The surface covered by this nanobody consisted mostly of loops, rich in methionine and glycine, bordered by a helix and a strand. It belonged to a bacterial thioredoxin-like fold domain-containing protein.

Target sequence: MALFGKKKEEVKTEPTCACNGSTEVFEAEGCCGSAENTVTSIKVLGAGCKSCHEQYENAKKAVADLGLPVEVEYITDMEKVTAYGVMSMPALVVNEKVVSMGKVLKSAEVIKLFGKLGF

Starting nanobody: QVQLVESGGGLVQAGGSLRLSCAASESLSSFLAMGWFRQAPGPEREFVATIDFGGGPTYYRNSVKGRFTISRDNAKNTVYLQMNNMKPEDTAVYYCAARRPADDYYYPSPIYWGQGTQVTVSS

The two are predicted to dock like this:
Amino acid sequence: MALFGKKKEEVKTEPTCACNGSTEVFEAEGCCGSAENTVTSIKVLGAGCKSCHEQYENAKKAVADLGLPVEVEYITDMEKVTAYGVMSMPALVVNEKVVSMGKVLKSAEVIKLFGKLGF
Amino acid sequence: QVQLVESGGGLVQAGGSLRLSCAASESLSSFLAMGWFRQAPGPEREFVATIDFGGGPTYYRNSVKGRFTISRDNAKNTVYLQMNNMKPEDTAVYYCAARRPADDYYYPSPIYWGQGTQVTVSS
């Protein structure tokens, strides 16, 4: 979980992190997303504000433009939202890892972010 | 390192009020957001309230909306939680939390936690 940046090994390639999930500490730094660079889930976390809805629409457009076979979920239950450890909204969650918070990304920026994450 | 120091906890009767303070060791402008979490007996901390320093809205868990108010005083580097009309279910250790802005890759920074302050609501 939380799980960052550190590799333990010294193996050159990391096969995508072994991860721990923790409810008390939430740290987002690449490790054990889904192996193999495949997007399996996408969620937008928000409190129902205009910016949060805009992020949701931009994420849906990005998914459609990339032809990804996933549906974007919009999560507004604050207990679920904060279980991811976010303190600012909107937030974007990919493969159960928070990859953005506190910003509204345009669909092109979402696509660029997916490319930087290796998707 | 960031230090967050909570104060203002204690015993209060149901229906009463308390104000918690969280003093940060640096300017509040260096953070993306700060907030309050609480832990009743049991393993999980639960969200209470958050205040965004970049112009976003405040947020509250549903069970405290209308009773609790988060606010800040930039000159004192302090965030407050005003808790009114308190109920026995509000009894918990309350923790201040803070997060810095994310880096260029949009990944969130880690959460910094305070030490906690006990709040007990008697019936």
């Amino acid at each position: 979980m939380a799980l960052f940046g550190k590799k333990k090994e010294e193996v050159k390639t990391e096969p995508t992190c072994a991860c721990n999930g923790s409810t008390e500490v939430f740290e987002a730094e690449g490790c054990c997303g889904s192996a193999e660079n495949t997007v399996t889930s996408i969620k937008v976390l928000g409190a129902g504000c205009k910016s949060c809805h805009e992020q949701y629409e931009n994420a849906k457009k990005a998914v459609a433009d990339l032809g990804l076979p996933v549906e974007v979920e919009y999560i507004t239950d604050m207990e679920k939202v904060t279980a991811y450890g976010v303190m600012s909204m909107p937030a974007l969650v990919v493969n159960e890892k928070v990859v953005s918070m506190g910003k509204v990304l345009k669909s092109a920026e979402v696509i660029k972010l997916f490319g930087k994450l290796g998707f | 390192q960031v230090q967050l120091v909570e104060s203002g906890g204690g015993l209060v009767q149901a229906g009463g009020s308390l104000r918690l303070s969280c003093a940060a060791s640096e300017s509040l402008s260096s953070f993306l957001a700060m907030g309050w979490f609480r832990q009743a007996p049991g393993p999980e901390r639960e969200f209470v309230a958050t205040i965004d320093f970049g112009g976003g809205p405040t947020y509250y868990r549903n069970s405290v909306k209308g009773r609790f108010t988060i606010s800040r005083d930039n000159a004192k580097n302090t965030v407050y939680l005003q808790m009114n009309n308190m109920k026995p279910e509000d009894t918990a250790v309350y923790y201040c939390a803070a997060r810095r802005p994310a880096d260029d890759y949009y990944y969130p920074s880690p959460i910094y936690w305070g030490q906690g302050t006990q709040v007990t609501v008697s019936s």

Residues are numbered sequentially along each chain, without an antibody numbering scheme. All structures and effects on binding were computational predictions rather than measurements.

In round 1, predicted binding after A97K+P108A was far weaker than for the starting design. In CDR3, A97 had rested against target M87, and P108 against target V98, V99 and M101. The variant could not be placed reliably. Lysine may have been too long and charged for a spot beside methionine, but the two replacements were not tested separately.

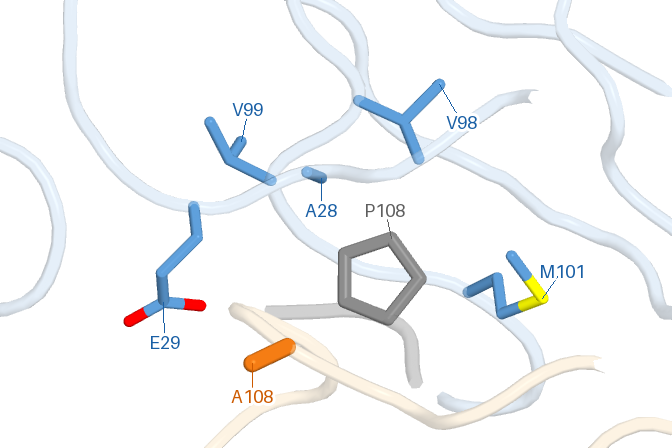
P108A laid onto the earlier pose near target V98, V99 and M101, with the old side chain gray, the new one orange and target residues blue. Each close-up shows one of several predicted models, with close polar atoms joined by dashes; a bond that most other predictions lack is treated as absent in the text.

Next to the running best, still the starting design, the L32V+Y106Q variant of round 2 was predicted to bind worse. L32 in CDR1 had touched target S88 and M101, and Y106 in CDR3 had lain against target L105 and L113. Both replacements reduced nonpolar surface, a possible cause, although no dependable pose emerged.

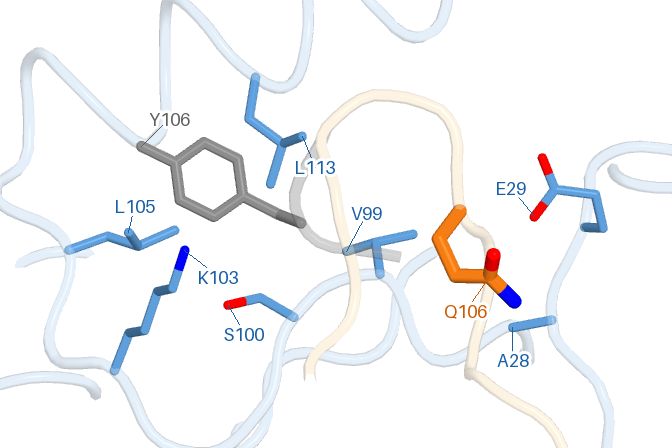
Y106Q laid onto the earlier pose near target L105 and L113.

In round 3, the modelled Y59S variant engaged the target less strongly than the running best did. This CDR2 tyrosine had spanned target A47, M78 and M89. The variant's placement was uncertain, but serine was probably too small and polar to cover that hydrophobic patch.

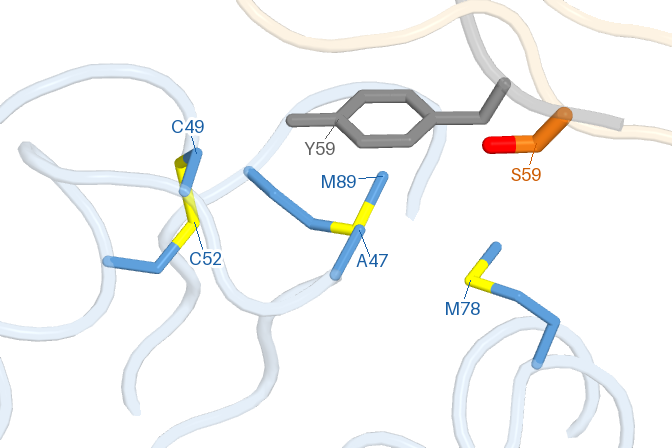
Y59S with target A47, M78 and M89.

With Y105R+P110I in round 4, predicted binding deteriorated sharply relative to the running best. In CDR3, Y105 had only grazed target K116, and P110 had had no consistent partner. These contacts did not explain so large a loss, and the variant had no trustworthy pose. Charge repulsion or a change in loop shape may have contributed.

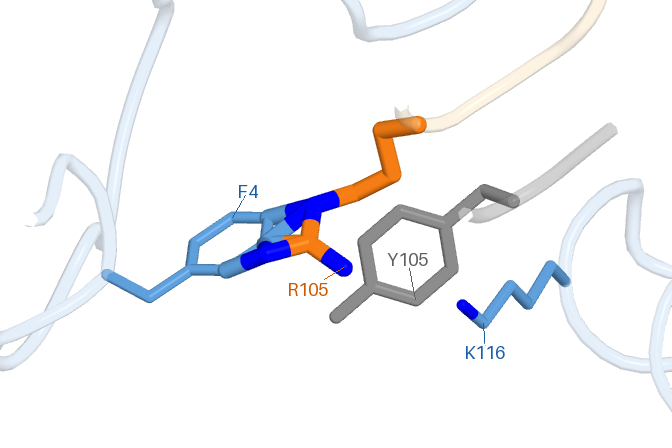
Y105R with target F4 and K116.

The finding of round 5 was that R99Q+P108S strengthened the predicted interaction. Binder R99 had leaned on target M101. Glutamine kept that contact, packed against target M87 and hydrogen-bonded to the backbone of target G85 and M87, a role well suited to an amide that can both donate and accept. Binder S108 gave up the proline's contacts with the target strand.

Elsewhere, binder F37, F47 and S109 gained contacts with target T82, E79 and M101, respectively, while binder T50 lost its hydrogen bond to target M87 and binder Y106 left target L113. The new backbone bonds offered a plausible explanation, but neither replacement could be credited alone. Both were carried forward.

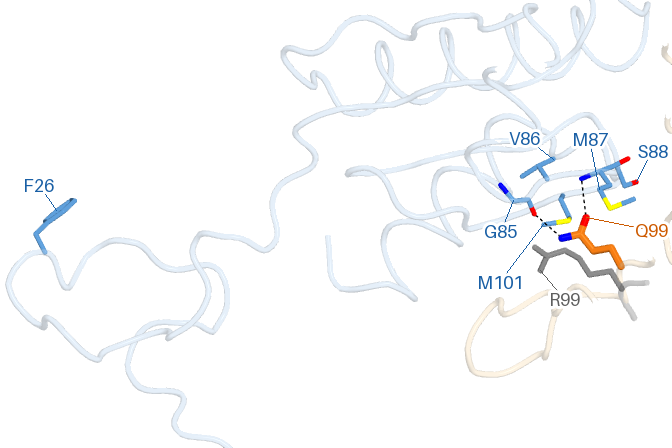
R99Q with target G85, M87 and M101.

In round 6, computed binding after G54N was stronger than for the new running best. The CDR2 glycine had made no lasting contact, whereas asparagine hydrogen-bonded to the backbone of target M89 and G102. Nearby, binder D52 gained packing against target S88 and a bond to the backbone of target M89, although binder F47 lost target E79. The short amide apparently bridged two target loops, and G54N joined the running best.

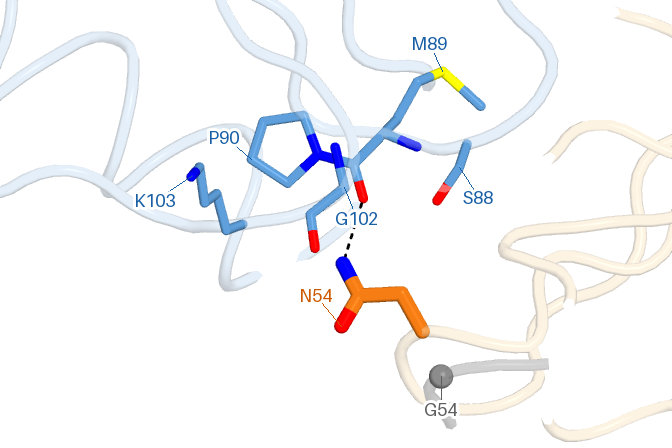
G54N with target S88, M89 and G102.

Next to that design, the G35D+Q99E variant of round 7 was predicted to bind far worse. G35 in CDR1 had just brushed target M87, so the pair introduced two acids near a nonpolar side chain. Charged glutamate also lacks the donor that binder Q99 could offer to backbone carbonyls. Either change might have mattered, but no reliable pose was available to check.

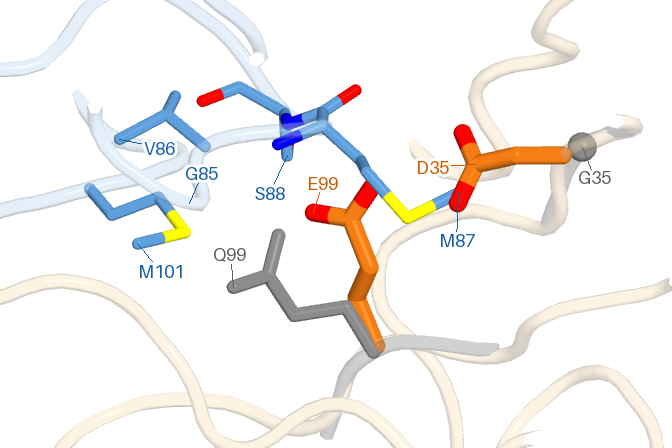
G35D+Q99E laid onto the earlier pose near target G85, M87 and M101.

In round 8, the modelled Q99F+S109R variant engaged the target much less strongly than the running best did. Phenylalanine still touched target M87 and M101 but made none of glutamine's hydrogen bonds, and arginine lost the serine's contact with target M101. The binder shifted, exchanging several other contacts. This suggested that packing at position 99 was insufficient, though S109R may have shared the blame.

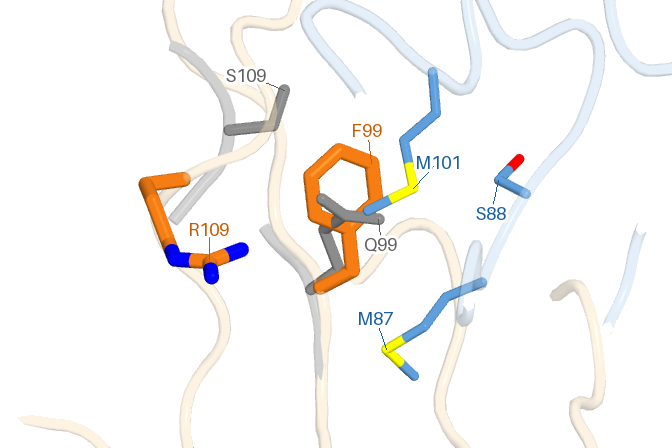
Q99F+S109R near target M87, S88 and M101, with the old binder laid onto the new pose.

With Q99I+Y107E in round 9, predicted binding deteriorated greatly. Isoleucine likewise preserved packing against target M87 and M101 without the backbone bonds, while glutamate lost the tyrosine's faint contact with target V98 and V99. The pose moved again. The result fitted a need for the amide at position 99, without isolating it.

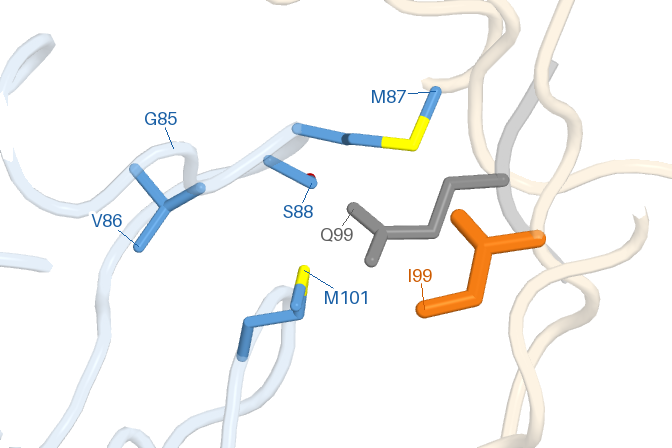
Q99I with target G85, M87 and M101.

The result of round 10 was that A33V+I111L greatly weakened the computed interaction. In CDR1, valine kept alanine's contacts with target M87 and S88. In CDR3, leucine kept target M87 but lost target G85. The binder moved, its D52 parting from target S88 and its L32 from target M101. A snug fit around target M87 may have left little room for extra bulk or different branching.

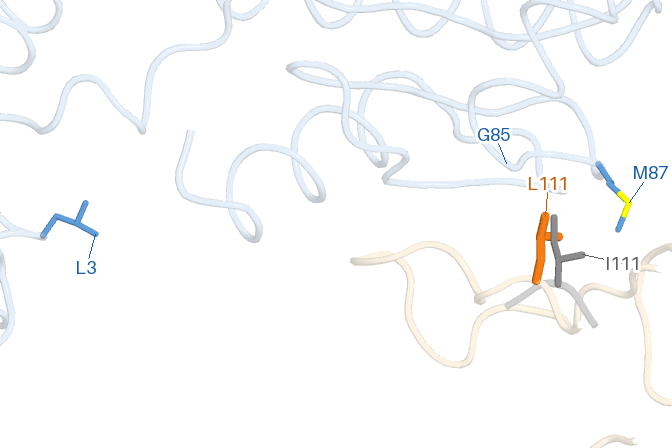
I111L with target G85 and M87.

In round 11, predicted binding after D52T was weaker than for the running best. The CDR2 aspartate had hydrogen-bonded to target S88 and the backbone of target M89, whereas threonine merely skimmed target M87. Binder N54 also lost its bond to target G102. A hydroxyl on a branched side chain apparently could not sustain the network formed around the carboxylate.

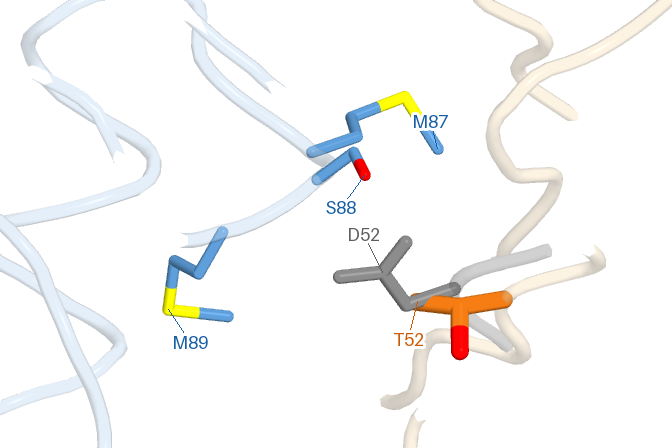
D52T with target M87, S88 and M89.

Beside the running best, the N54T+Y59I variant of round 12 was expected to bind worse. Threonine traded asparagine's backbone bonds for a hydrogen bond to target S88 and packing against target G102. Isoleucine still met target A47, M78 and M89. Losing either the bridge between loops or the broad aromatic ring could have accounted for the decline.

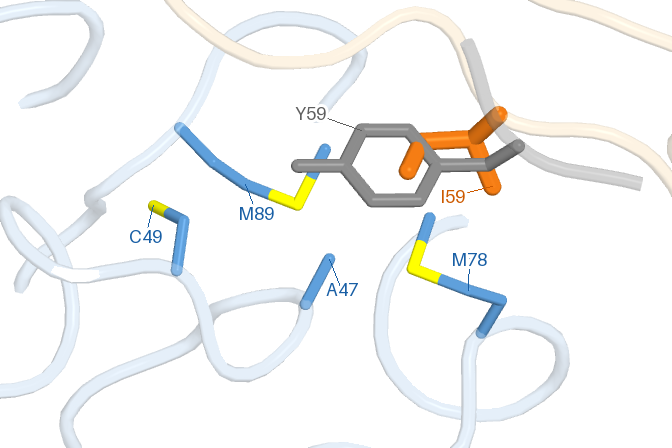
Y59I with target A47, M78 and M89.

In round 13, the modelled L32F+Y59P variant engaged the target less strongly than the running best did. Both new residues kept their predecessors' partners, and binder P57 gained contacts with target A47, C49 and M89, but binder N54 lost its bond to target G102. Proline may have distorted CDR2, although its effect was not separated from that of L32F.

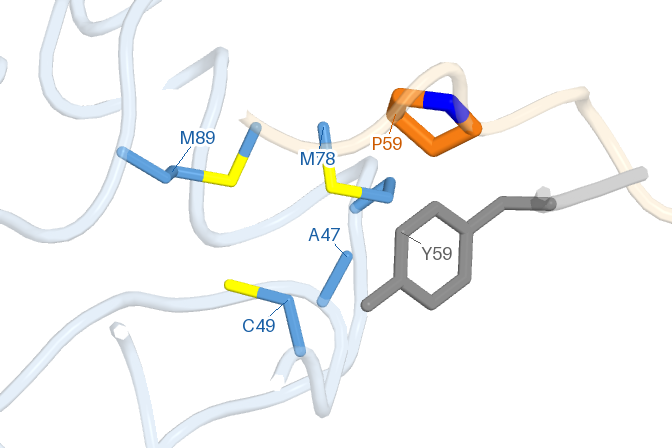
Y59P with target A47, C49, M78 and M89.

With Y107P in round 14, predicted binding deteriorated relative to the running best. Only the tyrosine's glancing contact with target V98 and V99 disappeared, which hardly explained the result. Proline restricts the backbone and removes its NH, so it may have disturbed CDR3.

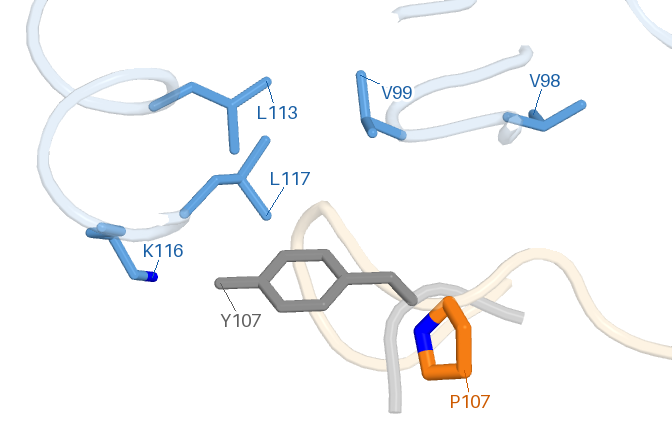
Y107P with target V98, V99 and L117.

The point to note about Y107K, in round 15, was that it left the predicted interaction about the same. Lysine also made no persistent contact, suggesting that the tyrosine ring was dispensable and that proline's penalty had come from backbone geometry. The replacement was not kept.

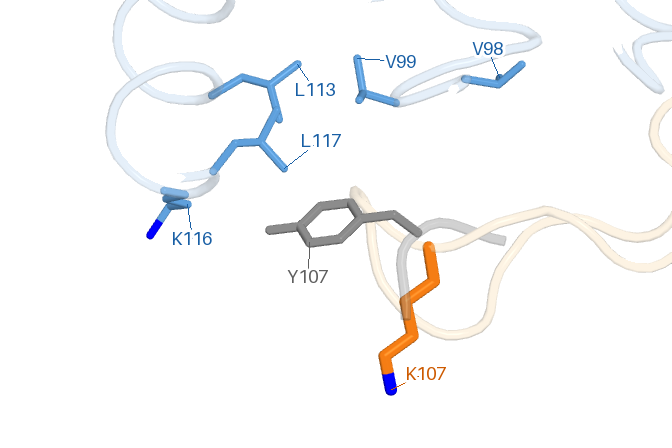
Y107K with target V98, V99 and K116.

The best design overall was that of round 6, carrying G54N+R99Q+P108S. It was predicted to bind far better than the start, with moderate confidence in its interface.

Final nanobody: QVQLVESGGGLVQAGGSLRLSCAASESLSSFLAMGWFRQAPGPEREFVATIDFNGGPTYYRNSVKGRFTISRDNAKNTVYLQMNNMKPEDTAVYYCAAQRPADDYYYSSPIYWGQGTQVTVSS

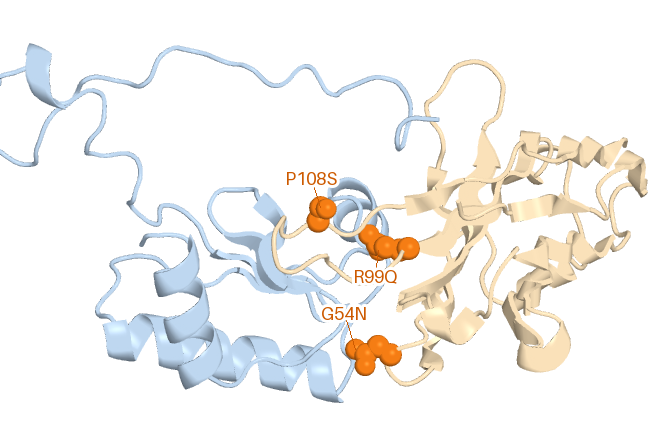
The final complex, with the target pale blue, the binder pale orange and the side chains of G54N+R99Q+P108S as orange spheres.

The predictions favored a binder that hydrogen-bonded to the target's loop backbone while packing around its methionines. The polar core comprised a glutamine at binder position 99 for target G85 and M87, an asparagine at 54 for target M89 and G102, and an aspartate at 52 for target S88 and M89. Single replacements supported the choices at 52 and 54, while the evidence at 99 came from pairs.

Around this core, the favored binder kept an aromatic Y59 over target A47, M78 and M89, small A33 and A97 and branched I111 against target M87, and L32 against target M101. Its framework added F37 and F47 beside target T82, and a salt bridge from R61 to target E79. Binder position 107 tolerated lysine. The predictions argued against serine at 59, threonine at 52 and proline at 107 and, less directly, against giving up the amides at 54 and 99 or crowding target M87 with charge or bulk.